The starting design is a helical minibinder of 66 residues, which lies against the helices of a bacterial S23 ribosomal protein and meets them mostly with its own third helix. Every structure and every effect on binding described here comes from computer prediction, not measurement.

The target's sequence is: MATGIENLIIYKQSERIEIFLHKFTEKFPVDERYRMVDQIRRASNAISSNIAESYGRYSYKEKVRYMHIARGEASELRQLIIRAQKKNYIKEDSMKFVEEKITELMKGINGYIKFLRNKDNQLTA

The starting binder's sequence is: MTLQERRVAQVKKEVLEKFPAGSAVAEVAAYAKRRVEEFGVKDPDDREELVFLPVQEFIFFKEAAR

The predicted pose of the binder on its target:
Amino acid sequence: MATGIENLIIYKQSERIEIFLHKFTEKFPVDERYRMVDQIRRASNAISSNIAESYGRYSYKEKVRYMHIARGEASELRQLIIRAQKKNYIKEDSMKFVEEKITELMKGINGYIKFLRNKDNQLTA
Amino acid sequence: MTLQERRVAQVKKEVLEKFPAGSAVAEVAAYAKRRVEEFGVKDPDDREELVFLPVQEFIFFKEAAR
Repeated sequence: MATGIENLIIYKQSERIEIFLHKFTEKFPVDERYRMVDQIRRASNAISSNIAESYGRYSYKEKVRYMHIARGEASELRQLIIRAQKKNYIKEDSMKFVEEKITELMKGINGYIKFLRNKDNQLTA
Repeated sequence: MTLQERRVAQVKKEVLEKFPAGSAVAEVAAYAKRRVEEFGVKDPDDREELVFLPVQEFIFFKEAAR
């Protein structure tokens, strides 16, 4: 049985989003390279990195802490994608697809946090 | 090449053949979702991958090329 993070769907979701956005931002104006492009790439990478950090921690409380950080990065990313569409860097329906995927990821993160908190309560009960 | 990899490649090809540039991304996604059901894909990650990657292919080759 595989025991790695590759069995965690929210990690895989975050990875697909990050890879997509890395390529998608290549067409943004060059003057955004160290602004919006950097912000999008940093935020999208941070989601998967924090999920991985949570996965590697032993304590359920620490796992939850890193999952909260990942959720915050997903929230920032969603707003950046919406703003990119408002600046006409991406088409509206492409933005809506990515935004929907980020929203689905955030719902998955919330469900995973609830799962972890339930596990923590079982240990202290 | 795994069965999932063959299915992804097949749906990417179908999407590029069936949907001209300017097609609604939501319609491409709906097509890929129907193909997931037709193949009978059960694993939740495989199901999502089989939608995401063909839609990504459409966006990069049909929408971005304009």

The early part of the binder's third helix is acidic. Its Asp45 forms salt bridges with the target's Lys12 and Arg16, while its Glu48 pairs with that same arginine and hydrogen-bonds to target Gln13. Further along, binder Phe52 sits among the target's Arg16, Ile17, Phe20, Phe97 and Lys101. The binder's Val55, Gln56, Ile59 and Phe60 cover an aromatic patch made of target Phe20, Phe24 and Phe97, and Val25 reaches over from the binder's second helix to target Asp93 and Phe97. Every swap below is made in the binder.

Is a mutant with alanine in place of Glu48 and glutamine in place of Glu63 predicted to retain less affinity than the starting design?

Yes, it is predicted to retain less. Alanine is too short and nonpolar to keep the hydrogen bond to target Gln13 or the salt bridge to target Arg16. At the other end of the helix, Gln63 removes a negative charge near target Asp93 and hydrogen-bonds to target Ser94. The loss at position 48 probably outweighs that gain, though the swaps are not tested separately.

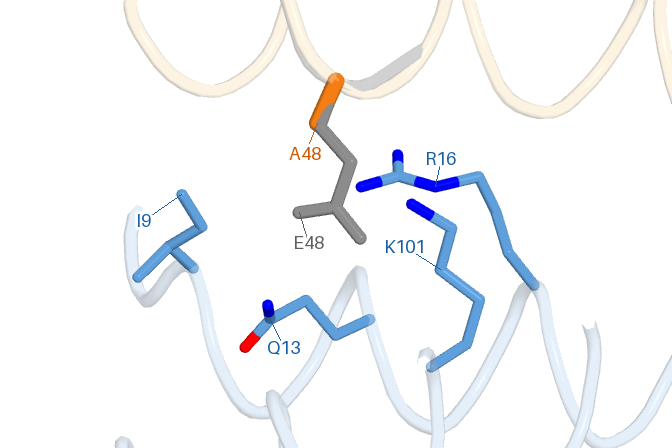
Alanine in place of Glu48, with the old side chain gray, the new one orange and the target's Ile9, Gln13, Arg16 and Lys101 blue. In every panel, a dashed line is a polar contact in that particular model; the description keeps to bonds found in a majority of the models.

Is modelled binding impaired by glutamine in place of Glu49?

No, it is essentially preserved in the model. This third-helix residue only grazes target Arg16, whether as an acid or an amide, so its charge seems to matter little in this setting. The starting design remains the best design so far.

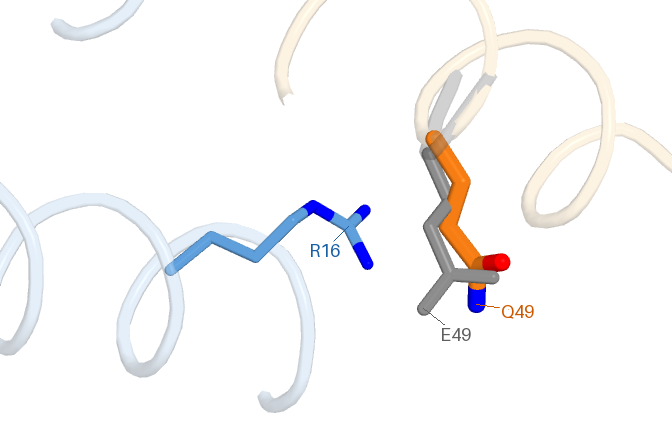
Glutamine in place of Glu49, beside the target's Arg16.

How do asparagine in place of Gln4 and serine in place of Ala26 affect the bound state?

The computed bound state is about as stable as before. Position 4 is in the binder's first helix and position 26 in its second, and neither keeps up a contact with the target before or after. Neither swap is kept.

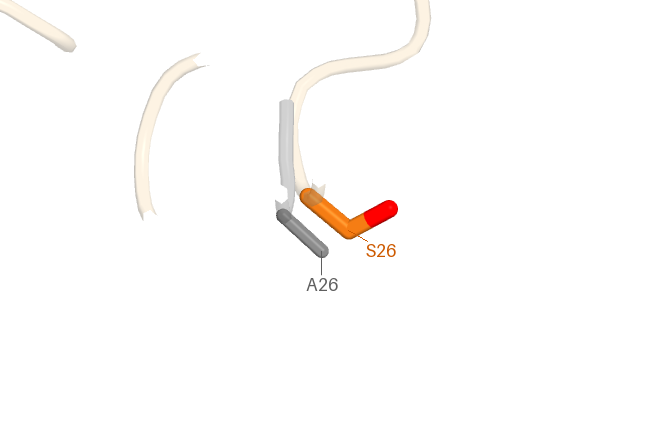
Serine in place of Ala26, with no target residue close enough to draw.

Does a mutant with tyrosine in place of Gln56 gain or lose affinity?

It loses predicted affinity. Glutamine rests against target Phe20, and tyrosine reaches target Phe97 as well, which looks a natural match for an aromatic patch. But although some contacts appear elsewhere, the binder's Phe52 and Phe60 both come away from target Phe20, and its Glu48 loses the salt bridge to target Arg16. The large ring apparently finds room at its neighbours' expense.

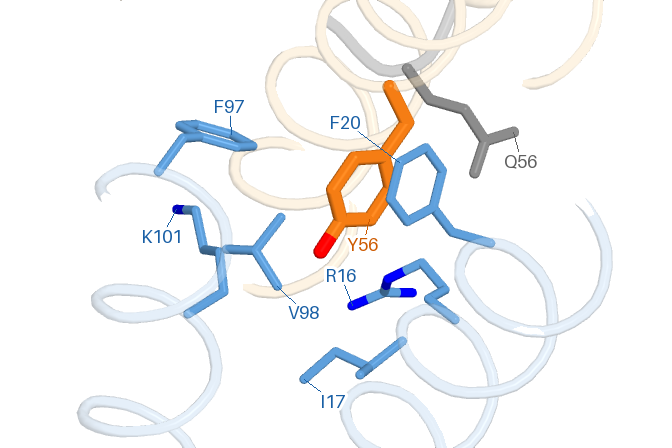
Tyrosine in place of Gln56, among target residues including Phe20 and Phe97.

With tyrosine in place of Asp45 and methionine in place of Phe52, does the binder retain less affinity than the best design so far?

Yes, far less is predicted. Tyr45 hydrogen-bonds to target Arg16 but cannot replace aspartate's salt bridges, and the slimmer, more flexible Met52 misses target Ile17 and Phe97. Binder Glu48 also leaves target Gln13 and Arg16 for Lys101, while binder Glu49 takes up the arginine. Both the polar network and the nonpolar packing change, so neither swap can take the blame alone.

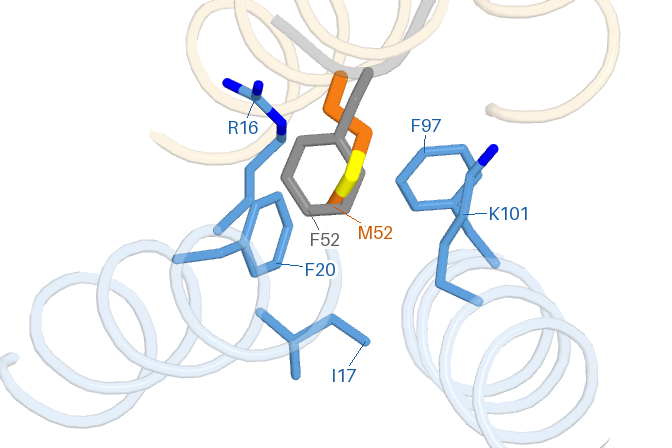
Methionine in place of Phe52, with the target's Arg16, Ile17, Phe20, Phe97 and Lys101.

Is binding impaired by lysine in place of Glu48?

Yes, predicted binding is severely impaired. The mutant has no reliable placement on the target, so its contacts cannot be read. Lysine might seem to suit the nearby target Glu104, but it removes the acid that pairs with target Arg16 and brings a positive charge near that arginine and target Lys101. Repulsion is a plausible cause.

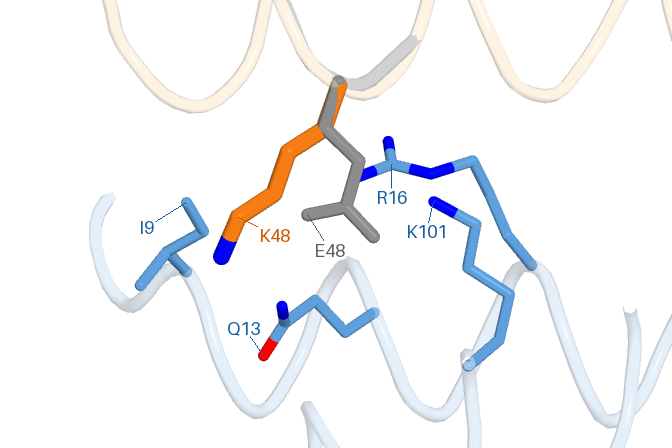
Lysine in place of Glu48, laid onto the earlier design's pose beside target Ile9, Gln13, Arg16 and Lys101.

How would you characterise the impact of lysine in place of Arg34 on the bound state?

The modelled bound state is practically unaltered. One positive side chain replaces another at a second-helix site where neither has a lasting contact with the target. The starting design is still the one carried forward.

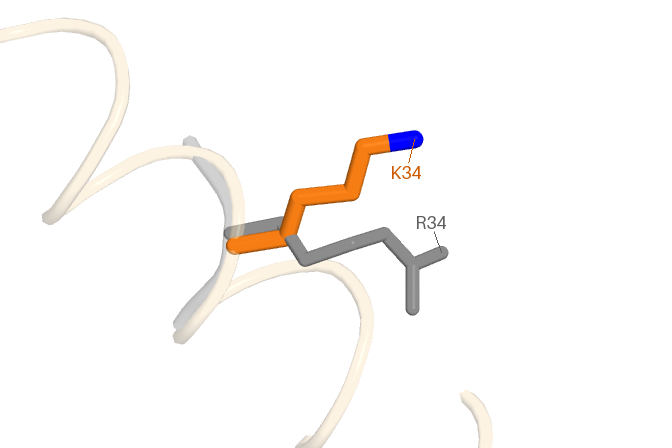
Lysine in place of Arg34, with no target residue near enough to be shown.

Is affinity gained or lost with tryptophan in place of Phe52?

Predicted affinity is lost. Tryptophan touches the same target residues as phenylalanine, and binder Lys62 picks up contacts with target Lys91. However, binder Glu48 loses its packing against target Gln13 and its salt bridge to target Arg16. The larger ring may fit only by nudging the helix away from these partners.

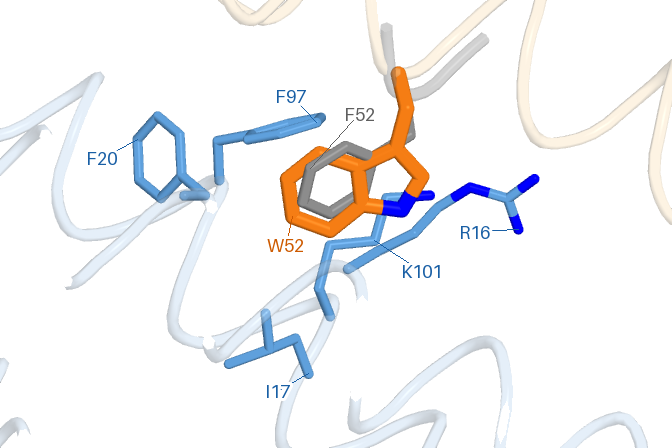
Tryptophan in place of Phe52, with the target's Arg16, Ile17, Phe20, Phe97 and Lys101.

Does a mutant with leucine in place of Gln56 and valine in place of Ile59 retain less affinity than the best design so far?

Yes, it is expected to retain much less, and no trustworthy bound arrangement emerges. Before the swaps, Gln56 lies against target Phe20, and Ile59 against target Phe20 and Phe24. Valine shortens the reach toward those rings, while leucine puts a branched, nonpolar group where an amide sits. Either or both could spoil the fit.

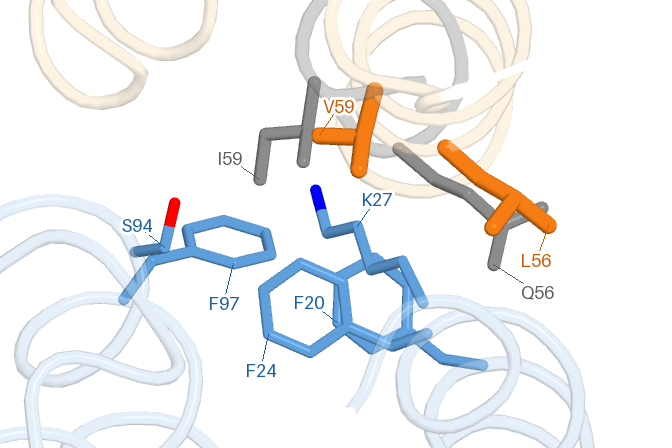
Leucine in place of Gln56 and valine in place of Ile59, near target residues including Phe20, Phe24 and Phe97.

Is binding impaired by glutamate in place of Gln56 together with phenylalanine in place of Ala64?

Yes, it is impaired in the prediction. Glu56 still lies against target Phe20, Phe64 newly reaches target Phe24 and Lys27, and the binder's Ile59 and Lys62 gain contacts too. The contacts do not explain the decline, though holding a charge against an aromatic face, partly away from water, may be costly.

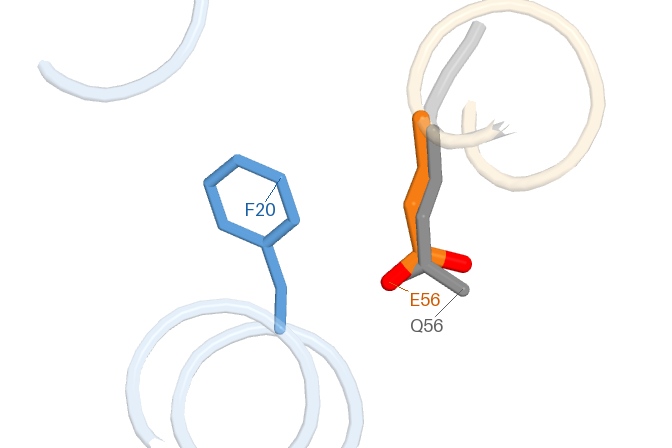
Glutamate in place of Gln56, beside the target's Phe20.

What does leucine in place of Phe52 do to the bound state?

The computed bound state is strongly destabilised, and the binder's position becomes uncertain. Leucine is hydrophobic, but it lacks the broad, flat ring that spans target Ile17, Phe20 and Phe97 and the long side chains of target Arg16 and Lys101. This site seems to need a particular shape as well as a nonpolar surface.

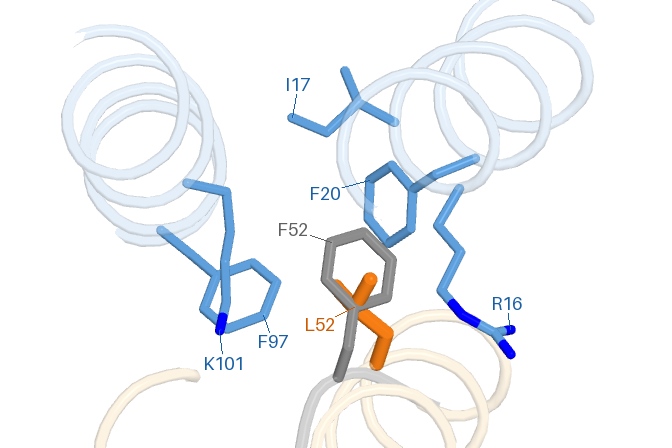
Leucine in place of Phe52, with the target's Arg16, Ile17, Phe20, Phe97 and Lys101.

Does the binder gain or lose affinity with glycine in place of Val25?

It loses a great deal of predicted affinity, and the model cannot place it with confidence. Valine leans on target Asp93 and Phe97 and makes a backbone hydrogen bond to that aspartate. Glycine has no side chain to pack and tends to loosen helices, so it may undo both kinds of contact.

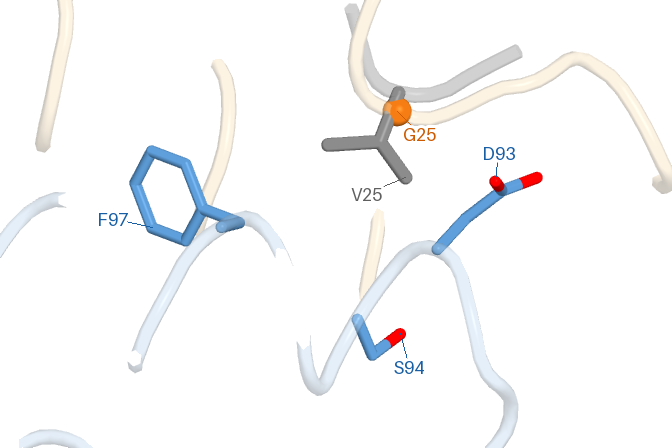
Glycine in place of Val25, near the target's Asp93, Ser94 and Phe97.

Is less affinity retained with aspartate in place of Glu48 and arginine in place of Phe52?

Yes, far less according to the prediction, which offers no dependable complex to inspect. Aspartate keeps the charge that pairs with target Arg16, on a shorter side chain. Arginine brings a positive charge into a largely nonpolar site flanked by target Arg16 and Lys101. That makes it the likelier culprit, although this mutant cannot separate the two.

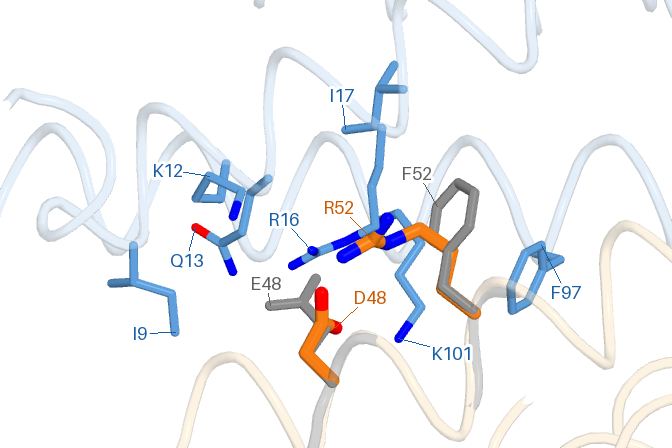
Aspartate in place of Glu48 and arginine in place of Phe52, laid onto the earlier design's pose near target Gln13, Arg16, Ile17, Phe97 and Lys101.

Is binding impaired by asparagine in place of Asp45?

Not at all; predicted binding is enhanced. Asparagine is nearly the same size and stays against target Ile9 and Lys12, but trades the salt bridges with target Lys12 and Arg16 for a hydrogen bond to the arginine. The contacts alone do not show why this helps; perhaps a neutral amide is easier to draw out of water beside the binder's other acids. This mutant becomes the best design so far, and Asn45 is carried forward.

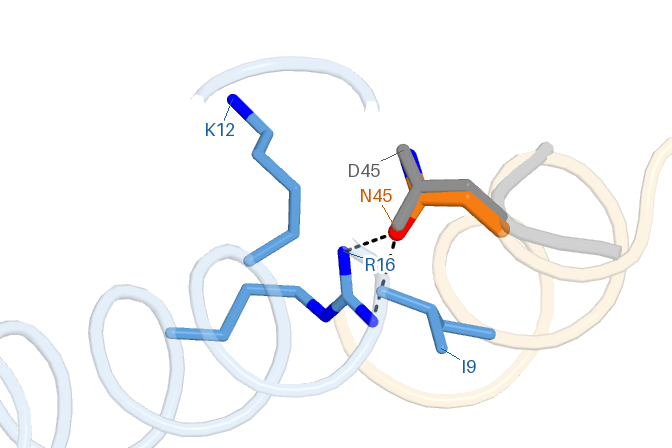
Asparagine in place of Asp45, with the target's Ile9, Lys12 and Arg16.

How does the bound state respond to tyrosine in place of Asn45 and tryptophan in place of Glu49?

It is greatly destabilised in the model. Tyr45 hydrogen-bonds to the target's backbone from Glu6 to Ile9, and Trp49 lies across target Lys12 and Arg16. Yet binder Glu48 loses its salt bridge to that arginine, and binder Phe52 parts from target Ile17. Together the bulky rings seem to displace interactions worth more than those they add.

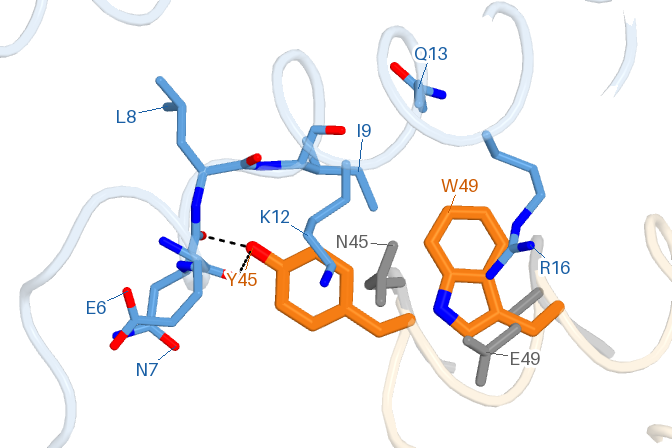
Tyrosine in place of Asn45 and tryptophan in place of Glu49, with target Glu6 through Ile9, Lys12, Gln13 and Arg16.

Does a mutant with glutamate in place of Phe52 gain or lose affinity?

Its predicted affinity falls steeply. The binder shifts on the target, and Glu52 holds none of the ring's contacts. Binder Asn45 also slips off target Ile9, and binder Glu48 no longer rests against target Gln13. Despite the positive residues at its rim, this hydrophobic site appears unable to accommodate an acid.

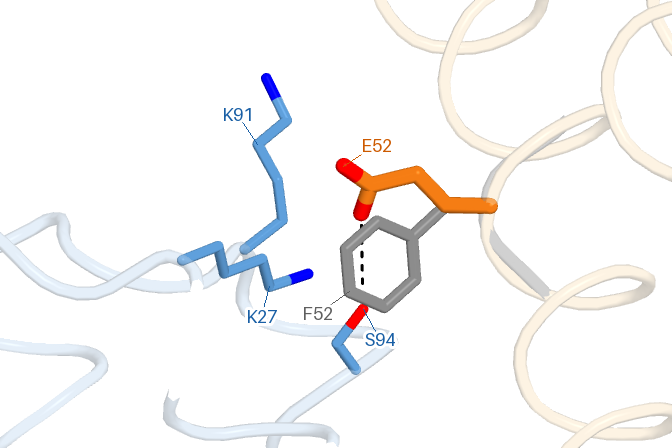
Glutamate in place of Phe52, with the earlier binder laid onto the mutant's pose and target Lys27, Lys91 and Ser94 drawn.

With asparagine in place of Glu49 and tyrosine in place of Phe52, does the binder retain less affinity than the best design so far?

Yes, its computed affinity is much lower, and no convincing placement is found. Glu49 only brushes target Arg16, whereas Phe52 is surrounded by target side chains, among which tyrosine's hydroxyl might lack room or a partner. That points toward position 52, but neither swap is tried alone.

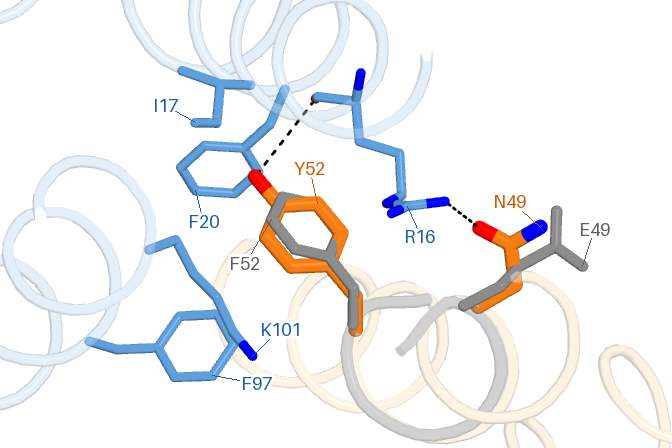
Asparagine in place of Glu49 and tyrosine in place of Phe52, with target Arg16, Ile17, Phe20, Phe97 and Lys101.

Is binding impaired by aspartate in place of Glu48 and glutamine in place of Glu49?

No, it is predicted to be enhanced, and both swaps are kept. Asp48 gives up target Gln13 but forms salt bridges with both target Arg16 and Lys101, though it remains near the like charge of target Glu104. Gln49 now settles against the arginine. Elsewhere, binder Ala29 meets target Phe97, and binder Ile59 extends to target Ser94 and Phe97. Since Gln49 alone makes little difference to the starting design, the gain may come from the shorter acid or from the combination, possibly helped by Asn45.

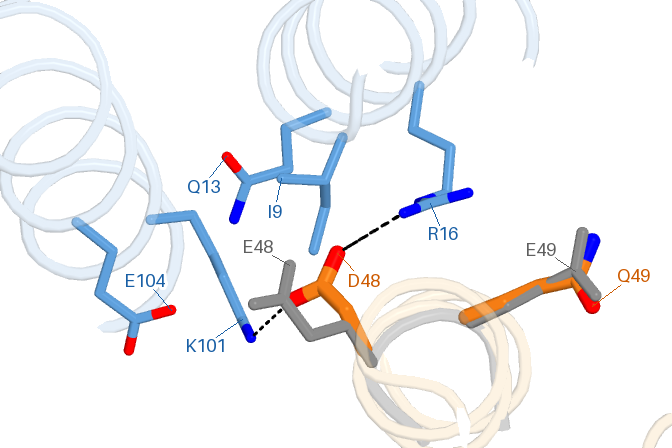
Aspartate in place of Glu48 and glutamine in place of Glu49, with target Ile9, Gln13, Arg16, Lys101 and Glu104.

Which design comes out best overall?

It is the one carrying Asn45, Asp48 and Gln49, which is predicted to bind far better than the starting design and has a confidently modelled interface. Its unchanged Lys62 and Glu63 also engage the target around Lys91, the lysine forming a salt bridge with target Asp93 and the glutamate a hydrogen bond with target Ser94.

Its sequence is: MTLQERRVAQVKKEVLEKFPAGSAVAEVAAYAKRRVEEFGVKDPNDRDQLVFLPVQEFIFFKEAAR

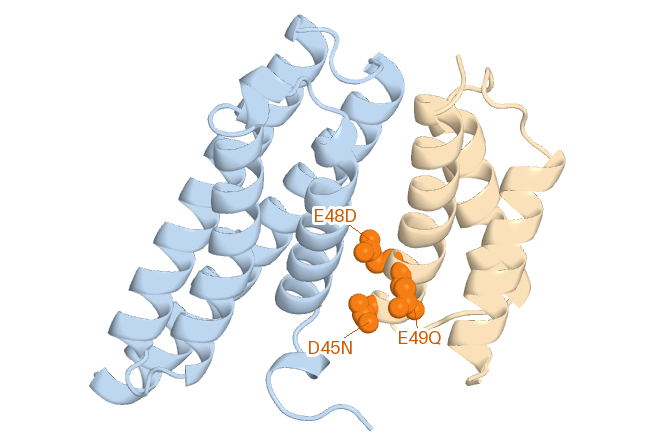
The whole final complex, with the target pale blue, the binder pale orange and the side chains that differ from the start as orange spheres.

What does this target want from a binder?

The predictions favor a closely fitted nonpolar centre built on phenylalanine at binder position 52. Leucine, tryptophan and glutamate each do worse there, as do the double mutants containing methionine, arginine or tyrosine. Around it, they favor keeping the binder's Val25 against target Asp93 and Phe97, and its Gln56 and Ile59 on the aromatic patch. The binder's Val55 and Phe60 share that patch, although their importance is untested.

Around target Arg16, the predictions favor modestly sized polar side chains: an acid at binder position 48, with the best result from aspartate flanked by the neutral amides Asn45 and Gln49. Conservative swaps at binder positions 4, 26 and 34 make little difference. The changes to avoid are a positive charge at 48, glycine at 25 and extra aromatic bulk along the third helix. Mutants with such bulk often add contacts while losing the salt bridge from binder position 48 to target Arg16, and all of those tried are predicted to bind less well.